A tyrosine on one of the target's helices is the landmark of this site: in the starting model, the nanobody gathers framework and CDR2 residues around it. The target is an autophagy-related protein from Steinernema, possibly just one domain of it. All structures and outcomes here are computed, so any change in binding is a prediction rather than a measurement.

Target sequence: MSSFTPFKKLHSLEKRKSLHEELTRNCPDSFPVICEKSSSSTMPHLVKPRFVVKGKLTVGNFIRHVRARLALTEEETIFVFVKNTIPQMTTTIGELYYKHAEEDGFLYMTYQEESVYGN

Starting nanobody: EVQLVESGGGLVQAGESLRLSCAASGSLSNIMLMGWYRQPPGKQREGVAAILGDDYIVYAESVKGRFAISKANAKNTVYLQMNSLRPEDTAVYYCKVMVRSTHYWGQGTQVTVSS

In silico complex, binder last:
């Protein structure tokens, strides 16, 4: 049982809006994020791709949480992408949410491994 | 259902100030974002300033230190104080309020800054 379905394919728009309300009902200062493996990546999928985070959390700190869930060593590096762009490590989730939250109320990110020695 | 009424735009000289306001009415439970976007002539709409949740404020880099966003919760009104205006601040400014997952936009107000 290793098949994974992206959040947008698993849930209709109406369902995703309902999930947004459920996730944020008791967390008014927190912002929902979906972080999934890039389709071109060979890394494992996150077991729980849904995050609810404070707006002032930086991308760098968010990546540390993703790394921990993937059990990465210090030598292993990942990038995260928003709209096919790598945000700066000091950018906050709140800034990204303001710019990129989608119709369903979620901010979407992907992660991908760093190439060793270049691609 | 949410209605937004923007006001405060106009024509000013570089270096002057304007204050925009946006009053929201209707079904306003669980406001995620209240803020301002602008569309300069011939360009795409871009973010200016927003209040996320209760008190987390974000600004576009180009307006930091010159613009200040605030809100009056009792009136469901968000304000944008725009100081030290420059010709490049010329744009249609739109109020946006996000209630739960639904995005609501104002009709826009023109701000023109002449040299």
């Amino acid at each position: 049982m290793s098949s994974f379905t992206p959040f947008k394919k698993l849930h209709s728009l109406e369902k995703r809006k309902s999930l947004h309300e459920e996730l944020t009902r008791n967390c008014p200062d927190s912002f929902p994020v979906i972080c999934e493996k890039s389709s071109s990546s060979t890394m494992p999928h996150l077991v729980k791709p849904r995050f609810v985070v404070k707006g002032k959390l930086t991308v760098g700190n968010f990546i540390r949480h993703v790394r921990a869930r993937l059990a990465l060593t210090e030598e292993e590096t990942i990038f995260v992408f928003v709209k096919n762009t790598i945000p700066q490590m000091t950018t906050t989730i709140g800034e990204l949410y303001y710019k990129h939250a989608e119709e369903d109320g979620f901010l979407y990110m992907t992660y991908q491994e760093e190439s060793v020695y270049g691609n | 259902e949410v209605q937004l009424v923007e006001s405060g735009g106009g024509l000013v000289q570089a270096g002057e100030s304007l204050r925009l306001s946006c009053a929201a009415s209707g079904s306003l439970s669980n406001i995620m974002l209240m803020g301002w976007y602008r569309q300069p002539p011939g360009k795409q709409r871009e973010g200016v300033a927003a209040i996320l949740g209760d008190d987390y404020i974000v600004y576009a880099e180009s307006v930091k230190g010159r613009f200040a966003i605030s809100k009056a919760n009792a009136k469901n009104t968000v304000y944008l104080q725009m100081n030290s205006l420059r010709p490049e601040d010329t744009a249609v400014y739109y109020c946006k309020v996000m209630v739960r997952s639904t995005h609501y936009w104002g009709q826009g107000t023109q701000v023109t800054v002449s040299s």

Numbering runs sequentially along each chain, without an antibody numbering scheme. The landmark is target Tyr98, which hydrogen bonds with the nanobody's framework. CDR2 reaches target Asp29, Phe31 and Gly94, while CDR3 runs from the helix carrying target His20 and Glu21 to the loop around target Glu103. Every substitution is in the nanobody, and each round is compared with the baseline, the best design so far.

### Round 1: position 52

The first substitution is p.Leu52Phe, at a CDR2 leucine resting against target Phe31 and Gly94. The variant ranks far lower, and the model cannot place it reliably on the target. A leucine sitting against glycine is close to the target's backbone, so there may be no room for a rigid ring.

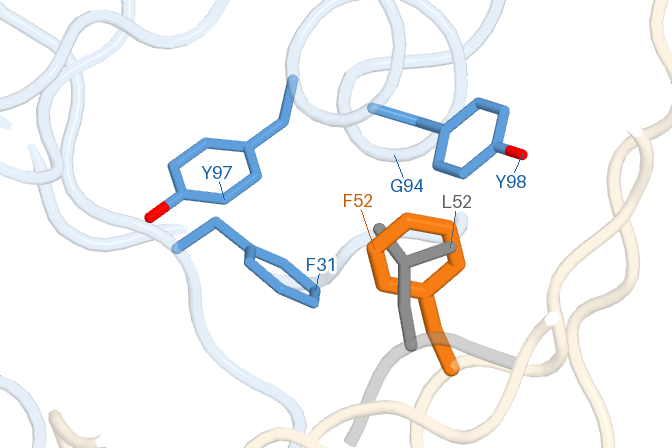
The p.Leu52Phe substitution beside target Phe31, Gly94, Tyr97 and Tyr98, with the old side chain gray, the new one orange and target residues blue. The close-ups each come from a single predicted structure, whose polar contacts are dashed; the text follows the consensus of the predictions, so the two can differ.

### Round 2: positions 54, 99 and 100

This round combines p.Asp54Arg, p.Val99Ile and p.Arg100Pro. In CDR2, Asp54 makes a backbone hydrogen bond with target Asp29, despite their like charges. In CDR3, Val99 has no steady contact and Arg100 lies against target Glu21.

The result is a large predicted gain, and all three enter the baseline. Arg54 keeps the hydrogen bond and adds a salt bridge to Asp29, Ile99 grazes target His20, and Pro100 meets target Glu21 and Thr24. Nanobody Ser101 also gains a backbone hydrogen bond with His20. Relief of charge repulsion and a stiffer CDR3 are both plausible causes, but this round cannot separate them.

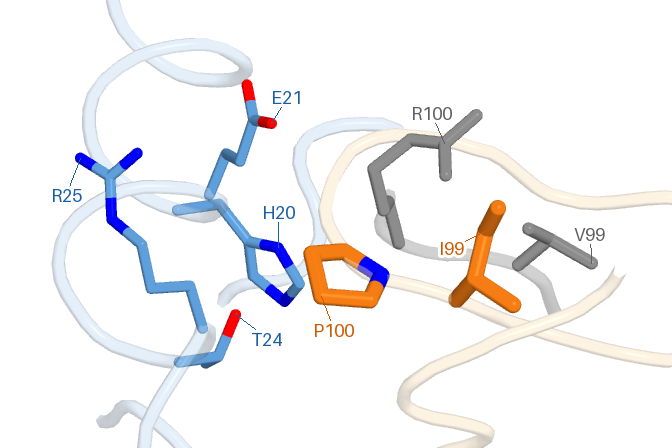
The p.Arg100Pro and p.Val99Ile substitutions near target His20, Glu21, Thr24 and Arg25.

### Round 3: positions 100 and 103

Next come p.Pro100Arg and p.His103Pro. Pro100 touches target Glu21 and Thr24, and His103 hydrogen bonds to the backbone of target Glu103.

The pair is expected to hurt badly. Arg100 touches only Glu21, Pro103 has no lasting contact, and nanobody Ser101 loses its bond with target His20. CDR3 seems to loosen at both ends of its footprint, and either substitution could contribute.

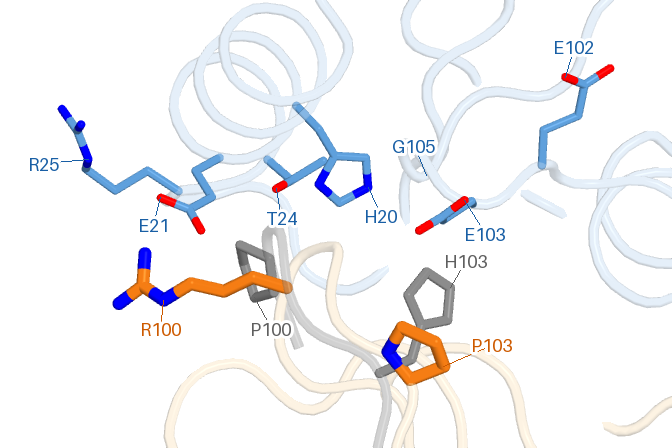
The p.Pro100Arg and p.His103Pro substitutions with target Glu21, Thr24, Glu102 and Glu103.

### Round 4: positions 30, 52 and 55

Here p.Asn30His, p.Leu52Tyr and p.Asp55Asn arrive together. Asn30 in CDR1 brushes target Arg25, Leu52 sits against target Phe31 and Gly94, and Asp55 has no regular partner.

By the model, this variant is much less likely to bind, and no dependable complex emerges. Another aromatic at 52 is the natural suspect after round 1, though the other two substitutions are not cleared.

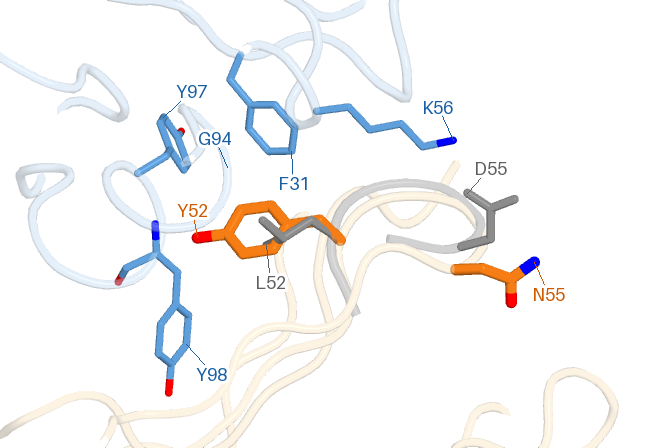
The p.Leu52Tyr and p.Asp55Asn substitutions near target Phe31, Lys56 and Gly94.

### Round 5: position 101

The substitution p.Ser101Gln changes a CDR3 serine that touches target Lys17 and Glu21 and shares a backbone hydrogen bond with target His20.

It brings a large predicted loss, leaving the nanobody's placement uncertain. The loop probably runs too close to the helix here to accommodate a long side chain.

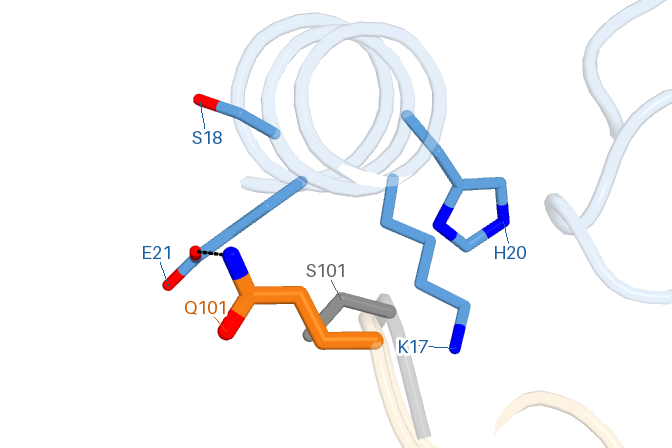
The p.Ser101Gln substitution beside target Lys17, His20 and Glu21.

### Round 6: position 98

With p.Met98Leu, the change is at a CDR3 methionine leaning on target Tyr97.

The variant ranks higher and becomes the baseline. Leu98 touches the same tyrosine, so the contacts alone do not explain the gain. Leucine is similarly hydrophobic but less flexible, and may give up less freedom in settling against the ring.

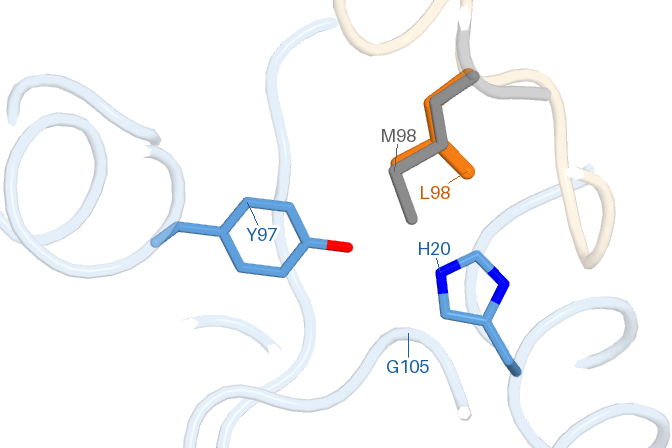
The p.Met98Leu substitution with target His20, Tyr97 and Gly105.

### Round 7: positions 55, 56 and 100

This set is p.Asp55Glu, p.Tyr56Thr and p.Pro100Arg. Asp55 just reaches target Lys56. Tyr56 covers target Gly55, Lys56 and Thr92, hydrogen bonding to the last, and Pro100 now meets target Glu21, Thr24 and Arg25.

The design ranks far lower, with no trustworthy binding arrangement. Shortening residue 56 and removing the proline could each cost surface contact, but the blame cannot be assigned.

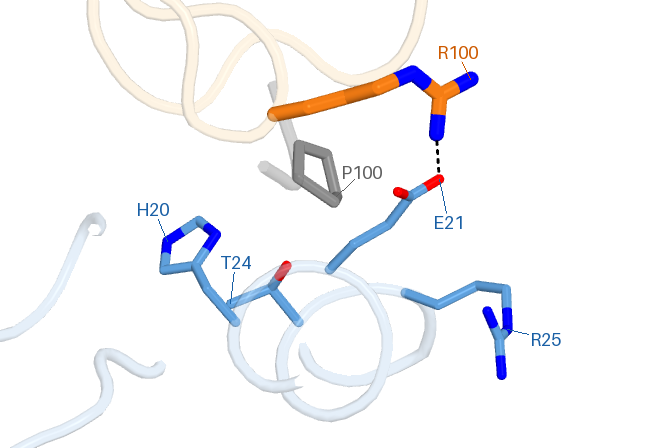
The p.Pro100Arg substitution near target Glu21, Thr24 and Arg25.

### Round 8: positions 54, 98 and 101

The substitutions are p.Arg54Thr, p.Leu98Ile and p.Ser101Thr. Arg54 pairs with target Asp29, Leu98 contacts target Tyr97, and Ser101 lies by target His20 and Glu21.

A steep predicted loss follows, and the model finds no convincing complex. All three new side chains branch right next to the backbone, which may be awkward in close-fitting loops. Threonine also cannot form the salt bridge.

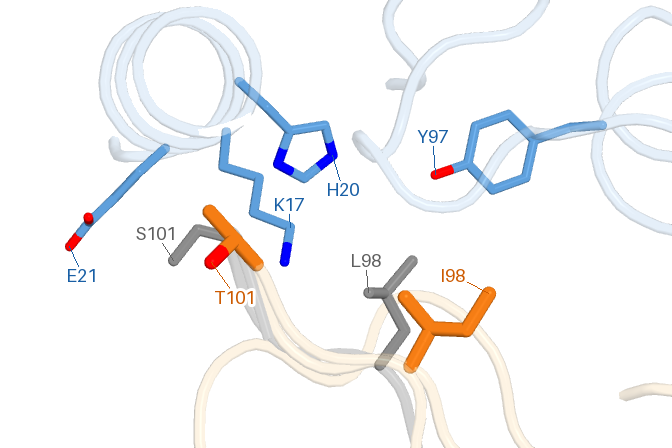
The p.Ser101Thr and p.Leu98Ile substitutions with target His20, Glu21 and Tyr97.

### Round 9: positions 56 and 100

Here p.Tyr56Leu accompanies p.Pro100Leu. The tyrosine spans target Gly55, Lys56 and Thr92, and the proline spans target Glu21, Thr24 and Arg25.

Together they are expected to hurt. Leu56 loses Thr92 and Leu100 loses Thr24. Hydrogen bonds from nanobody Asn30 to target Arg25 and from nanobody Ser101 to target His20 also disappear. New links from nanobody Asp55 to target Lys56 and from Ser101 to Glu21 apparently do not compensate.

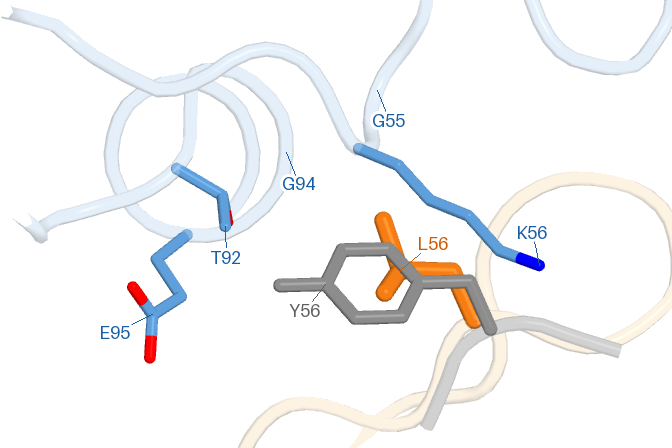
The p.Tyr56Leu substitution beside target Gly55, Lys56 and Thr92.

### Round 10: position 54

On its own, p.Arg54Tyr replaces the arginine that forms a salt bridge and a backbone hydrogen bond with target Asp29.

The ranking is essentially unchanged, and the baseline keeps Arg54. Tyr54 lies against target Pro28 and Asp29, perhaps trading polar bonds for ring contact. A positive charge is therefore not essential here in the model.

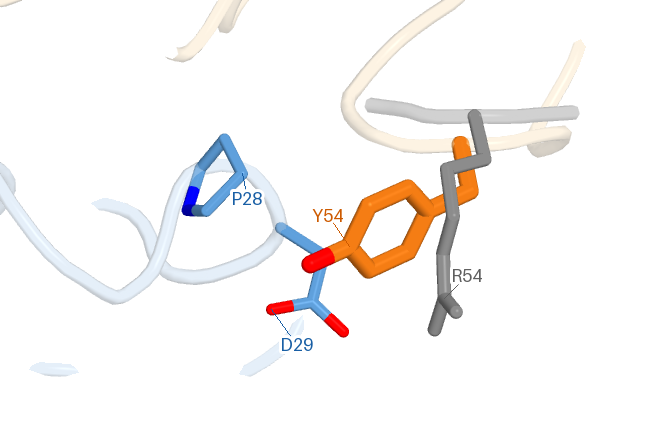
The p.Arg54Tyr substitution next to target Pro28 and Asp29.

### Round 11: position 56

Now p.Tyr56Leu is tried alone, removing the ring that touches target Gly55 and Lys56 and the hydroxyl that bonds to target Thr92.

Predicted binding stays about level, and Tyr56 is retained. Leucine keeps the Gly55 and Lys56 contacts, while a salt bridge from nanobody Asp55 to Lys56 may offset losing Thr92. This points to p.Pro100Leu as the costly part of round 9, at least alongside Leu56.

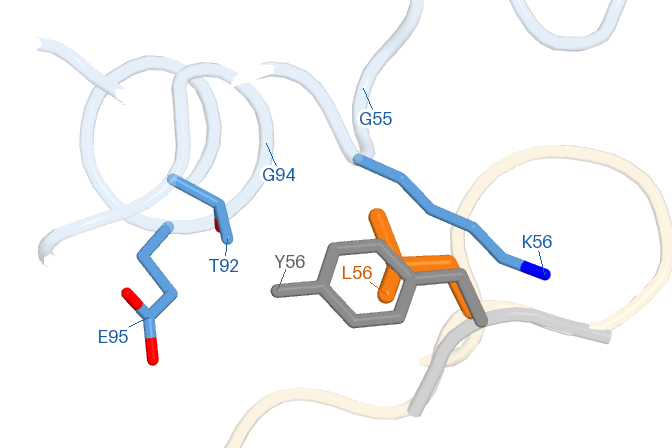
The p.Tyr56Leu substitution with target Gly55, Lys56, Thr92 and Gly94.

### Round 12: positions 32 and 100

This round pairs p.Met32Leu with p.Pro100Gln. Met32 in CDR1 nestles among target His20, Thr24 and Phe31, while Pro100 meets target Glu21, Thr24 and Arg25.

The variant is far less likely to bind, by the model, which cannot settle on a position for it. Losing proline fits the earlier pattern, but leucine may also lack methionine's reach.

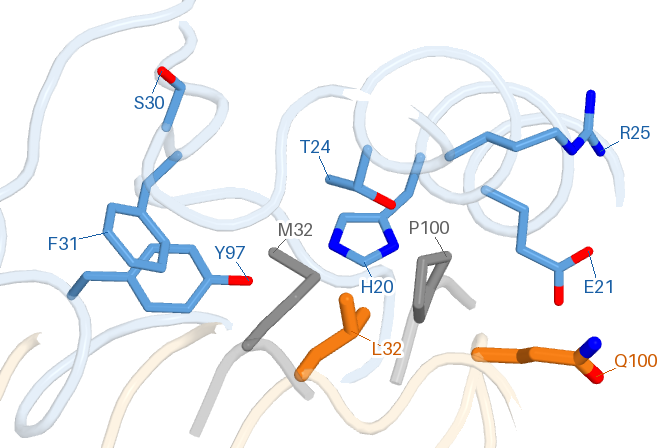
The p.Met32Leu and p.Pro100Gln substitutions near target His20, Glu21, Thr24 and Phe31.

### Round 13: positions 30, 52 and 101

The trio here is p.Asn30Arg, p.Leu52Ile and p.Ser101Arg. Asn30 hydrogen bonds to the backbone of target Thr24 and Arg25, Leu52 contacts target Phe31 and Gly94, and Ser101 adjoins target His20 and Glu21.

They rank much lower and yield no reliable complex. A long side chain at 101 echoes round 5, so this round cannot show whether isoleucine alone would fit at 52.

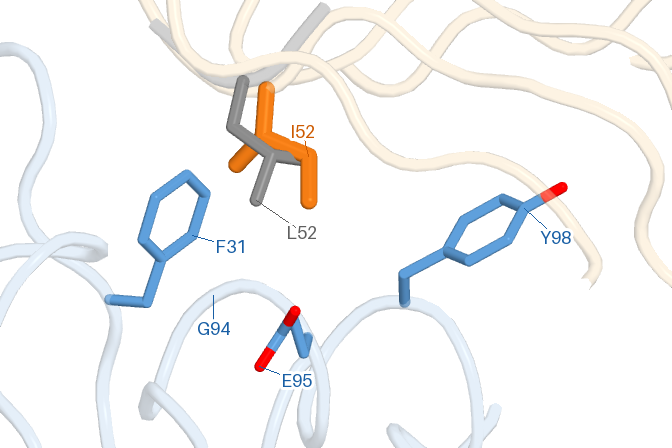
The p.Leu52Ile substitution beside target Phe31, Gly94 and Tyr98.

### Round 14: position 103

The substitution p.His103Leu replaces the histidine that rests on target Glu103 and hydrogen bonds to its backbone.

This is a predicted loss. Leu103 makes no sustained contact with the target. An acidic loop with an available backbone group probably suits a polar side chain better than a purely hydrophobic one.

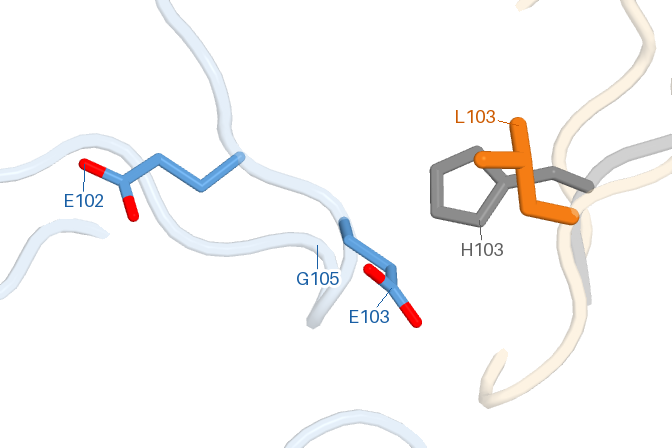
The p.His103Leu substitution near target Glu102, Glu103 and Gly105.

### Round 15: positions 58 and 101

Here p.Val58Leu comes with p.Ser101Gly. Val58 in CDR2 touches target Glu95 and Tyr98. Ser101 touches target Glu21 and has its backbone bond with target His20.

The combination is expected to help, and both join the baseline. Leu58 keeps the same partners, Gly101 keeps the His20 bond without touching Glu21, and nanobody Asp55 forms a salt bridge with target Lys56. Leucine may fill its space better, and glycine may ease the approach to the helix, but neither is tested alone.

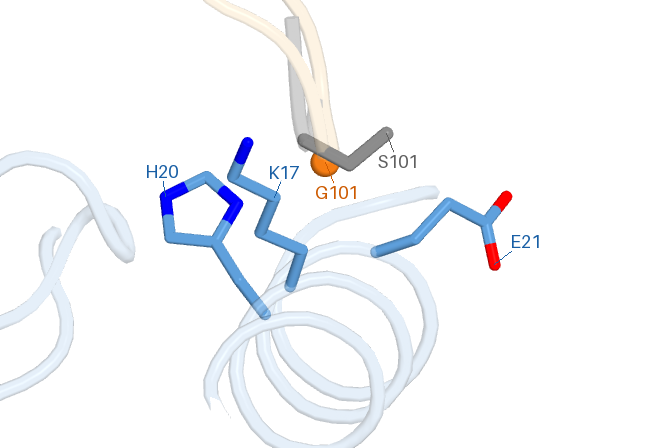
The p.Ser101Gly substitution beside target Lys17, His20 and Glu21.

### Round 16: position 30

With p.Asn30Ser, the affected residue is the asparagine bonded to the backbone of target Arg25.

The model sees little difference, so Asn30 stays. Ser30 gives up that bond and touches target Pro28 instead, suggesting that small polar residues can serve here in more than one way.

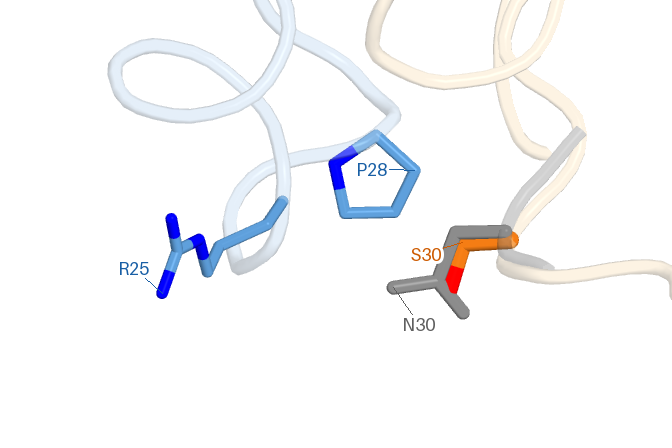
The p.Asn30Ser substitution with target Arg25 and Pro28.

### Round 17: positions 58, 101 and 103

This round brings p.Leu58Phe, p.Gly101Ala and p.His103Tyr. Leu58 contacts target Glu95 and Tyr98, Gly101 bonds with target His20, and His103 bonds to the backbone of target Glu103.

The predicted loss is large. Phe58 extends to target Lys99, Ala101 adds contact with target Glu21, and Tyr103 shifts its bond to the backbone of target Glu102. However, nanobody Tyr37 loses its hydrogen bond to target Tyr98, and the Asp55 bridge to target Lys56 breaks. The added bulk may displace the nanobody, though no single substitution can be blamed.

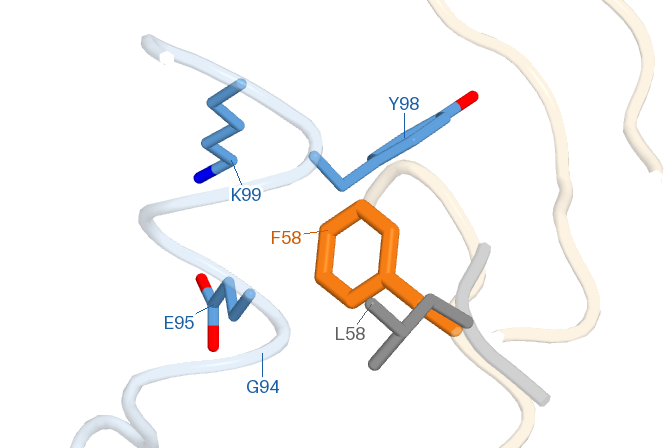
The p.Leu58Phe substitution near target Glu95, Tyr98 and Lys99.

### Round 18: positions 33, 52 and 56

The substitutions are p.Leu33Val, p.Leu52Lys and p.Tyr56Leu. Leu33 in CDR1 skims target Tyr98, Leu52 sits against target Phe31 and Gly94, and Tyr56 covers target Gly55, Lys56 and Thr92.

This variant ranks far below the baseline and cannot be placed with confidence. Since Leu56 is tolerated in round 11, a charge in the nonpolar contact at 52 is the likelier cause, although Val33 is untested alone.

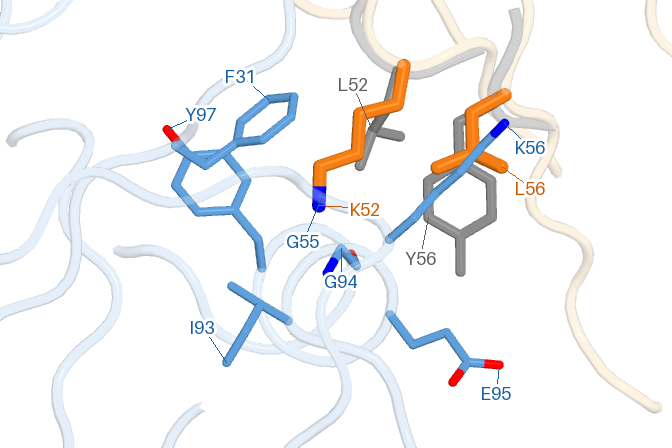
The p.Leu52Lys and p.Tyr56Leu substitutions, laid onto the earlier design's pose, near target Phe31, Gly55, Lys56 and Gly94.

### Round 19: positions 54 and 58

Here p.Arg54Gly is paired with p.Leu58Arg. Arg54 bridges to target Asp29, and Leu58 lies against target Glu95 and Tyr98.

The pair is expected to hurt severely, and the modelled arrangement is unreliable. Glycine leaves no side chain to meet Asp29, while arginine may crowd Tyr98 despite the attractive charge on Glu95. Either could account for the result.

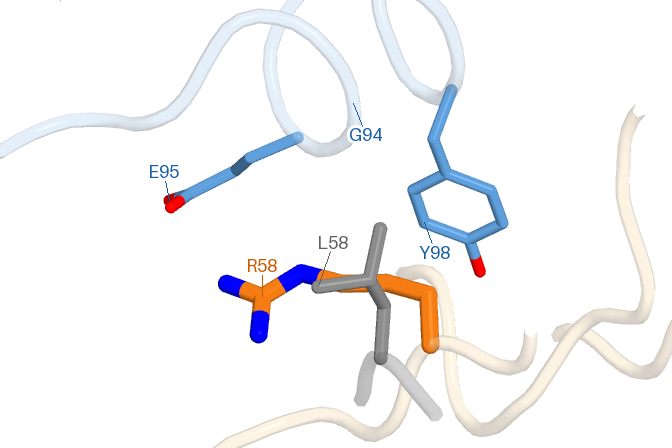
The p.Leu58Arg substitution beside target Gly94, Glu95 and Tyr98.

### What this target wants

The best design overall is the baseline from round 15, carrying p.Asp54Arg, p.Val58Leu, p.Met98Leu, p.Val99Ile, p.Arg100Pro and p.Ser101Gly. It ranks far higher than the start, and its interface is predicted with confidence.

Final nanobody: EVQLVESGGGLVQAGESLRLSCAASGSLSNIMLMGWYRQPPGKQREGVAAILGRDYILYAESVKGRFAISKANAKNTVYLQMNSLRPEDTAVYYCKVLIPGTHYWGQGTQVTVSS

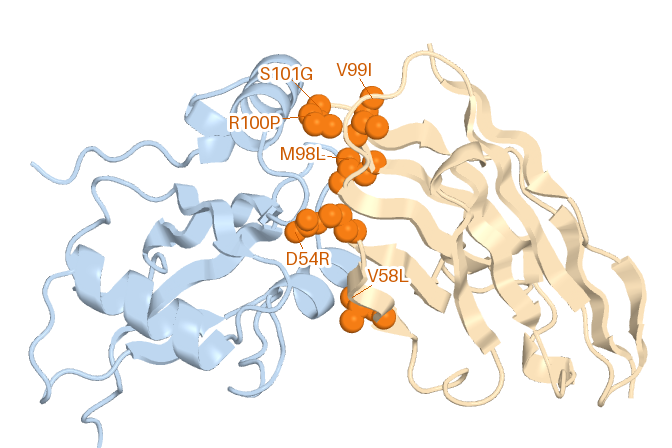
The whole final complex, with the target pale blue, the nanobody pale orange and the side chains that differ from the start as orange spheres.

The predictions favor a close fit around target Tyr98, held by nanobody Trp36, Tyr37, Val48, Ala49 and Ala50, none of which is varied here. Around that core they favor medium-sized hydrophobic side chains: Leu52 against target Phe31 and Gly94, Leu58 against target Glu95 and Tyr98, and Leu98 against target Tyr97. Nanobody Met32 also contacts Phe31, though its contribution is never isolated.

Along the target helix from His20 to Thr24, the model prefers a compact CDR3, with proline at 100 and glycine or serine at 101. It also prefers histidine at 103, bonded to the backbone of target Glu103. The edges allow more choice: arginine or tyrosine at 54, tyrosine or leucine at 56, and asparagine or serine at 30.

The predictions argue most directly against an aromatic at 52, a long side chain at 101 and leucine at 103. With less certainty, because the evidence comes from combined substitutions, they also discourage replacing Pro100, putting an acid at 54 opposite target Asp29, and adding charge at 52 or either charge or extra bulk at 58.